Q: What surface does this antibody Fv cover on its target, a phage envelope protein from Bacteroidota?

Target: MFTLDQINATHAKVKSGADFPQYVQDMKQLGVVAYEMYVTDGHARYVGVGQELRSEPVRPPQFIAVHGDKQALEHALSMHQRGQTDYPTFCRQAAEAGVEKWTTRTVELTCTYYDLQGQVLLVEAIPLPAGQ

Starting design: VH: QVQLVQSGAEVKKPGSSVKVSCKASGGTSSRYFDHWVRQAPGQGLEWMGGIDMTVGITDYNQRFKGRVTITADESTSTAYMELSSLRSEDTAVYYCARSWGLHPILYGMEYWGQGTLVTVSS VL: DIVMTQTPLSLSVTPGQPASISCRSSQSYVNDFGINKLHWYLQKPGQSPQLLIYFASNRASGVPDRFSGSGSGTDFTLKISRVEAEDVGVYYCMQLSKGPDTFGQGTKLEIK

Predicted starting complex, target first:
């Protein structure tokens, strides 16, 4: 059984972007099978075997476009990864592209973007940590 | 493993253009940004620009004043860099290099091509 | 454009001794997650550059643990705890910015 305090402690260890692959492994060791970030209000959902936790919203809710647009999402990701947009701007663009959430799966090592109908818009692979 | 293989060395006259290719093989699970970096003889590294290999969005070093054009063919995993209006100062080794992306960031240039020597002489 | 300034530009080290290379950016650029988008590259004689350190402090795959990076904001340091003959070459820092990416001038490391 994992707790929000354990999740928050694990998140606090992330000091750089290179820590994301290790963060995924640390979450797996806590028993987290998947975690999801909801674009509407920024809350997270953490899923384990027979367990689910939700965090509080971090911003006012925003509308999610009714239909997913993969090309719009890929454009938003490209701009954000080059540093052309900050995280709040990326979230607005993801909402406009119809992204409801993205789900990180700790065993499969994937990050999957879903629309409001549960359709997959994009899957990204998560590498193992350096030295693994 | 990603491997980047560049086209061969070229000798060009001033005022002409050169187009260097960079073909990638291996590793297809991530989003990639392909960079072009040059190095004149005895000089340091100079970033020229790059392209997102999936969506074709480019970013350029304005020092080249629009002389550089970067394109990609995702179906062949090949990026191209064309430098026009060549001058003797453009004599350099031209490298392609590849960063991979994992939301929310783009990583460093982990993979590098072998370099392509372009010599500009009259 | 952000200017990256490396010091020293040349370094001559007795094998087995430590080395330290400084990189200073003209302005701080960090994303919303506190990530320093500064990388270190080594170009050995006659070779293509290779990634050594990414995001200021993370060793790339296959890089020996005698290499370490540190720093934040505008001041960054690459350290080699014990220099070996294979470490000779030119070291470059590079930052990702909202505009063009920028390399430092390079630091040439030689064995004394």

A: It lies along the target helix running from E74 to R82, reaching into neighboring loops and the strand that carries W102. Numbering is sequential along each chain. HC and LC mark the antibody's heavy and light chains, and unmarked residues belong to the target. All structures and outcomes here are computed predictions, plausible but unverified by experiment.

Q: HC G101, in CDR-H3, only grazes Q81. What does HC G101K do?

A: It is predicted to impair binding, so the starting design remains the reference, the best design so far and the basis for each new mutant. The mutant has no reliable pose. Perhaps lysine lacks room, or the loop needs glycine's backbone freedom.

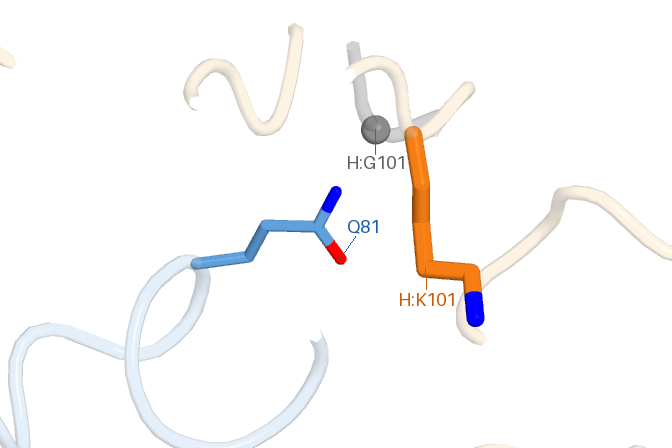
HC G101K is shown with the old side chain in gray, the new one in orange and target Q81 in blue. Throughout, dashed lines are the polar contacts of just the one model drawn; the text follows the consensus of the predictions, so the two can differ.

Q: HC I57, in CDR-H2, rests against H75 and M79. How about HC I57T?

A: This mutant is a poorer predicted binder and is set aside. Its placement is uncertain, but the smaller, more polar threonine probably covers that part of the helix less well.

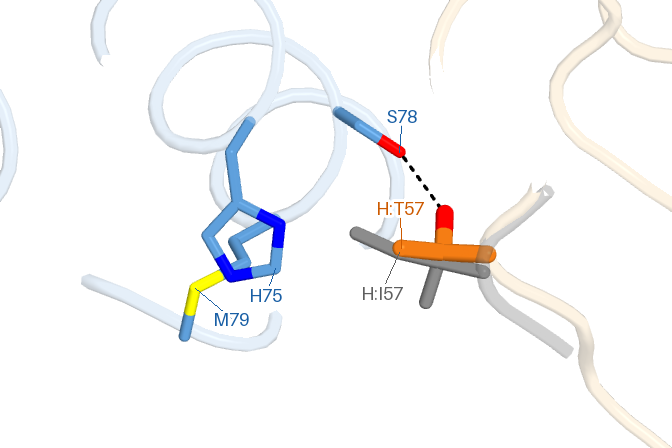
HC I57T appears with target H75, S78 and M79.

Q: LC D101, in CDR-L3, forms a salt bridge with R82. What happens with LC D101S?

A: The mutant is predicted to bind worse, so aspartate stays. No dependable pose emerges, though a likely cost is that neutral serine cannot balance arginine's positive charge.

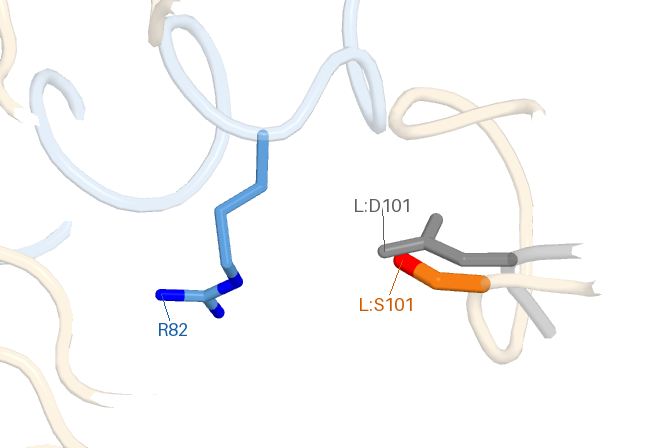
LC D101S is shown beside target R82.

Q: HC F33, in CDR-H1, lies against that same arginine. And HC F33S?

A: Predicted binding is impaired, and the reference stands. The new contacts cannot be assigned with confidence. An aromatic ring offers arginine a broad face to lie on, which serine presumably cannot replace.

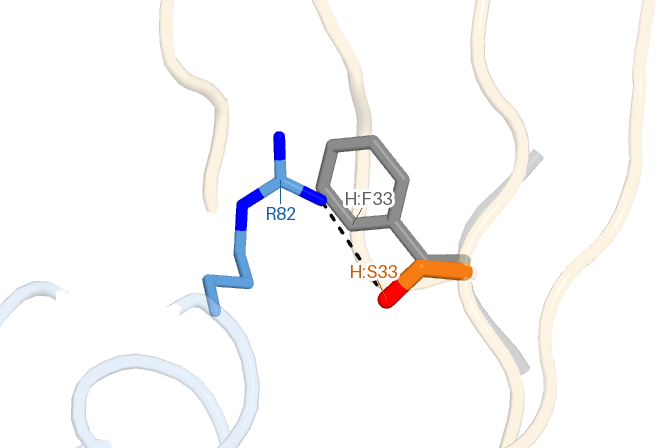
HC F33S is shown with target R82.

Q: HC G108, in CDR-H3, has no consistent contact with the target. What comes of HC G108P?

A: The edit is predicted to improve binding, and this mutant becomes the reference. Proline makes no lasting contact either, but HC R31 now meets E124 and HC Y107 settles against G17. Since proline restricts the backbone, it may hold the loop in a shape that suits the site.

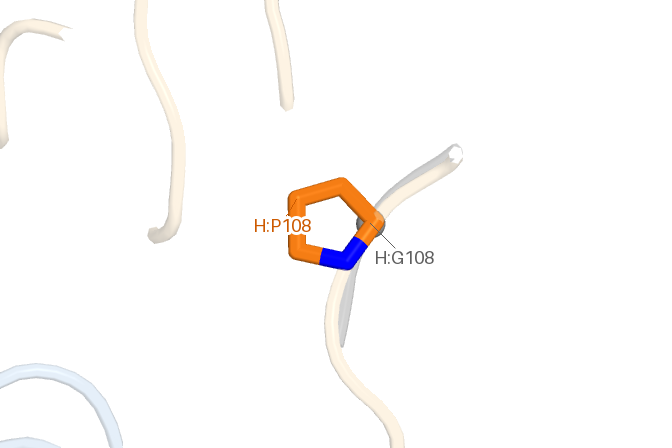
HC G108P is shown with no target residue close enough to be drawn.

Q: HC R31, in CDR-H1, hydrogen-bonds to the E74 backbone and touches E74, L77 and E124. How does HC R31Y fare?

A: It is a far poorer predicted binder than the reference and is dropped. Without a trustworthy pose the reason is a guess, but a flexible, positive arginine seems better suited to these glutamates than a stiff, neutral ring.

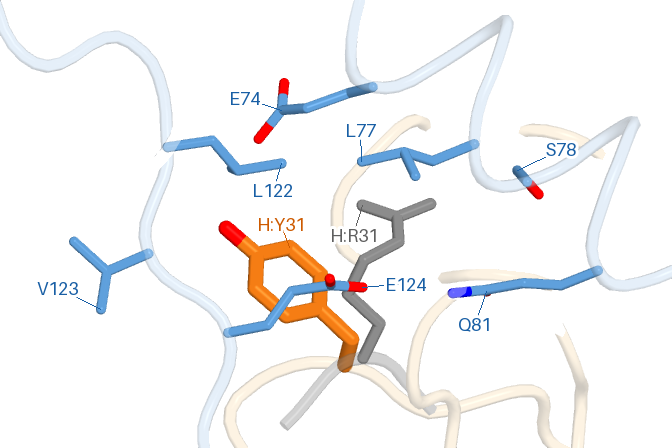
HC R31Y is shown among target residues including E74, L77 and E124.

Q: LC G99, in CDR-L3, brushes R82 and Q84. What about LC G99H?

A: This mutant is predicted to bind worse, so glycine is kept. Histidine only skims Q84. Elsewhere, HC H103 gains contact with Y113, while LC Y29 loses its hydrogen bond to the G83 backbone. The added bulk may shift the light chain without supplying a useful contact of its own.

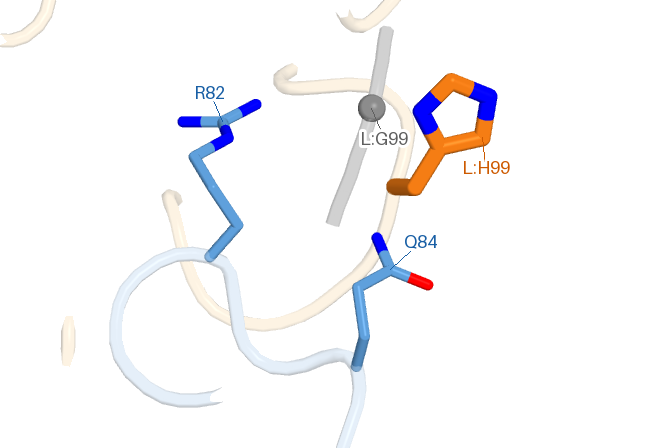
LC G99H appears with target R82 and Q84.

Q: HC L102, in CDR-H3, sits against F20 and I126. What is the effect of HC L102A?

A: It is predicted to impair binding, and leucine stays. Alanine loses those contacts and just grazes Q81. HC H103 gains a hydrogen bond to Y113, but HC Y107 comes away from G17 and A18. A methyl group is probably too short to reach the hydrophobic patch that leucine covers.

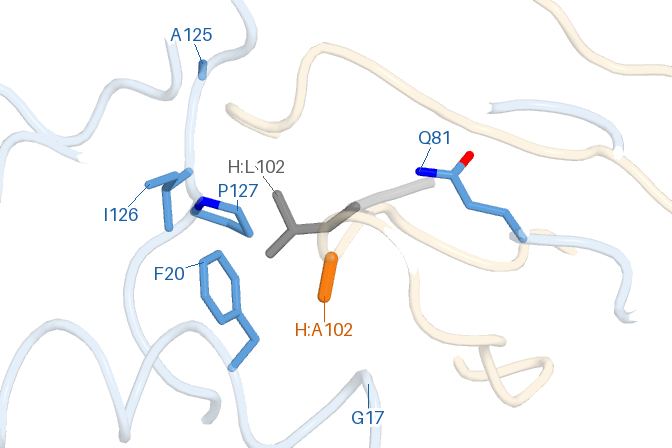
HC L102A is shown with target residues including F20, Q81 and I126.

Q: Back at HC F33, whose ring lies on R82, what does HC F33Y give?

A: It gives a better predicted binder, which becomes the reference and retains HC G108P. Tyrosine still lies on R82, and the contact changes occur elsewhere. Framework residue LC Y54 now touches and hydrogen-bonds to D19, LC N58 bonds to the G17 backbone, and HC Y107 leaves G17 and A18. The Fv may settle a little differently, but the contacts do not explain how the hydroxyl would cause that.

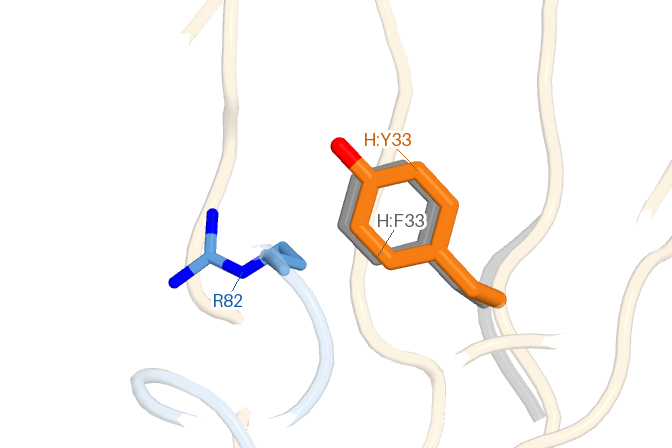
HC F33Y is shown next to target R82.

Q: In this reference, HC Y107 in CDR-H3 touches D19 and P21 and hydrogen-bonds to the F20 backbone. How about HC Y107I?

A: The mutant is predicted to bind far worse and is discarded. Isoleucine touches A18 in place of tyrosine's partners. LC Y54 also moves from D19 to A18, and LC N58 loses its bond to G17. The HC P104 backbone gains a bond to H80 and HC I105 meets G17, apparently without making up the loss. Tyrosine's reach and hydrogen bonding probably support the polar contacts along this target loop.

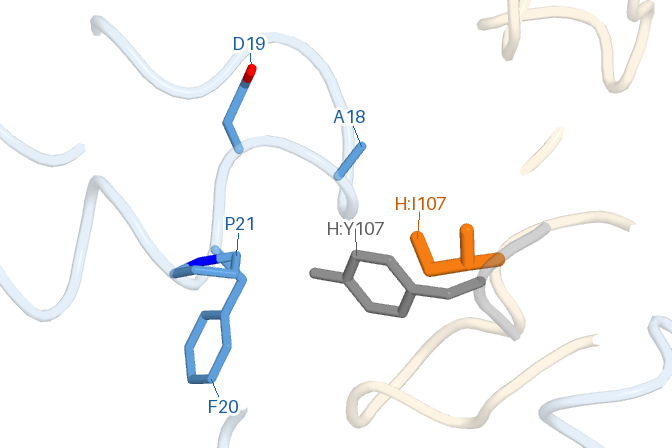
HC Y107I appears with target A18, D19, F20 and P21.

Q: HC Y33 rests on R82. What happens with HC Y33T?

A: Predicted binding is greatly impaired, so tyrosine remains. No convincing pose is available. Taken with the serine mutant, this suggests that a hydroxyl on a short side chain is no substitute for the ring.

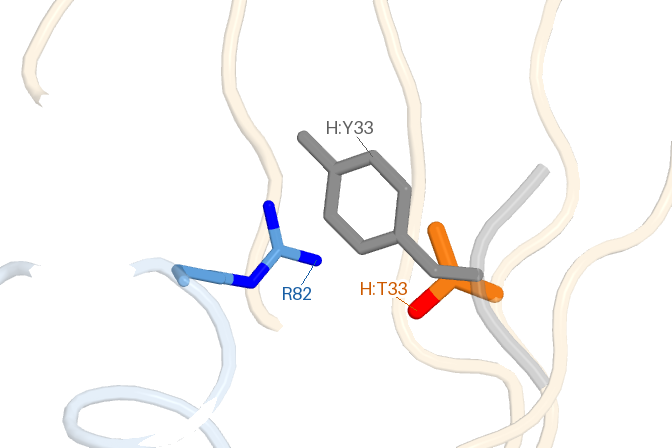
HC Y33T is shown with target R82.

Q: HC P104, in CDR-H3, contacts F20. What does HC P104L do?

A: This mutant is a far better predicted binder and becomes the reference, keeping HC F33Y and HC G108P. Leucine nestles against H80, Y87 and F90. Its neighbor HC H103 leaves L77 and F90, touches C111, and hydrogen-bonds to W102 and, through its own backbone, to Q81. HC R31 loses contact with E124. Leucine likely fills an aromatic pocket, and removing proline may also let the loop rearrange to make those bonds.

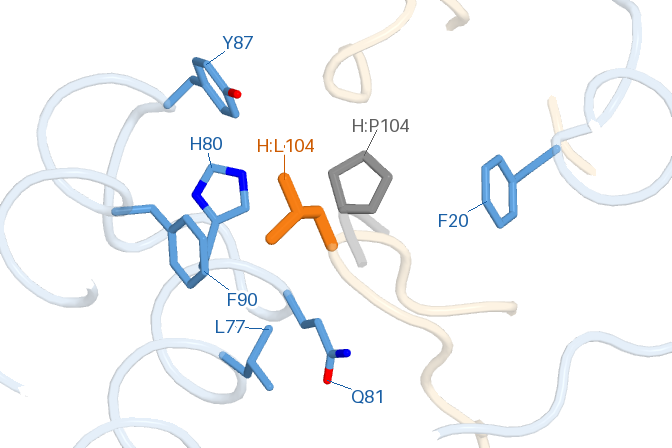
HC P104L is shown among target F20, L77, H80, Q81, Y87 and F90.

Q: With HC L104 against H80, Y87 and F90, how does HC L104W compare?

A: It is predicted to bind worse than the reference, which keeps leucine. Tryptophan retains H80 and reaches W102, but gives up Y87 and F90. Its large, flat ring may be unable to sit where the branched leucine does.

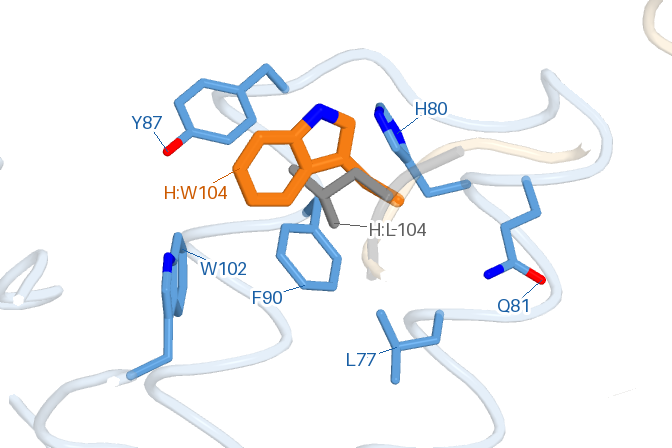
HC L104W is shown with target residues including H80, Y87, F90 and W102.

Q: LC F33, in CDR-L1, touches V14 in the reference. And LC F33M?

A: Predicted binding is essentially unchanged, so the reference stands. Methionine also touches V14. HC I105 gains contact with G17, HC Y107 trades its contact and hydrogen bond with D19 for ones with G17, and HC W100 loses P127. Either hydrophobic side chain seems adequate here, and the other shifts may cancel out.

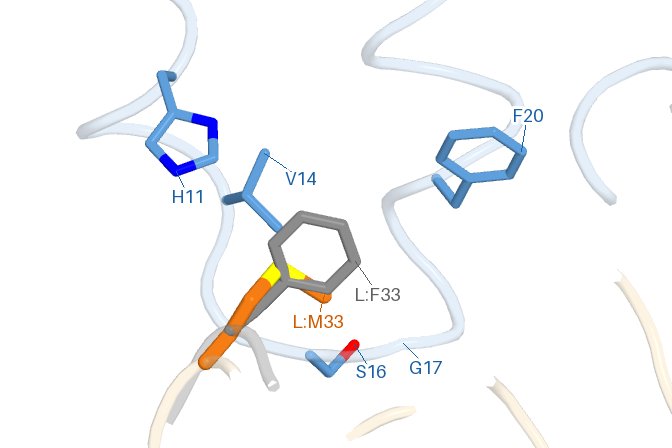
LC F33M appears with target H11, V14, S16, G17 and F20.

Q: Which design is best overall?

A: The one carrying HC F33Y, HC P104L and HC G108P. It is predicted to bind far better than the starting design, with a confidently modelled interface.

Final design: VH: QVQLVQSGAEVKKPGSSVKVSCKASGGTSSRYYDHWVRQAPGQGLEWMGGIDMTVGITDYNQRFKGRVTITADESTSTAYMELSSLRSEDTAVYYCARSWGLHLILYPMEYWGQGTLVTVSS VL: DIVMTQTPLSLSVTPGQPASISCRSSQSYVNDFGINKLHWYLQKPGQSPQLLIYFASNRASGVPDRFSGSGSGTDFTLKISRVEAEDVGVYYCMQLSKGPDTFGQGTKLEIK

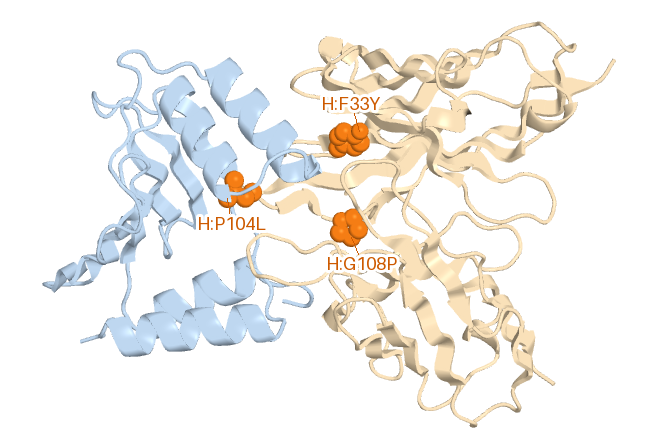
The whole final complex is shown with the target in pale blue, the binder in pale orange and side chains that differ from the start as orange spheres.

Q: What does this target want from a binder?

A: The predictions favor a CDR-H3 with well-fitted hydrophobic side chains: leucine at HC 104 against H80, Y87 and F90, and leucine at HC 102 against F20 and I126. They also favor tyrosine at HC 107 beside D19, and proline at HC 108, probably for loop shape. HC H103 hydrogen-bonds to W102 and Y113, though no mutant tests it directly.

Along the helix, they favor an aromatic ring at HC 33, preferably tyrosine, and an acidic side chain at LC 101. Both engage R82, as does the untested HC D59. Isoleucine suits HC 57 beside H75, while LC 33 accepts phenylalanine or methionine.

They argue against small side chains at HC 33 and HC 102, removing the charge at LC 101, isoleucine at HC 107 and tryptophan at HC 104. They also disfavor lysine in place of HC G101, histidine in place of LC G99, and tyrosine in place of HC R31, even though that arginine is not among the final design's steady contacts.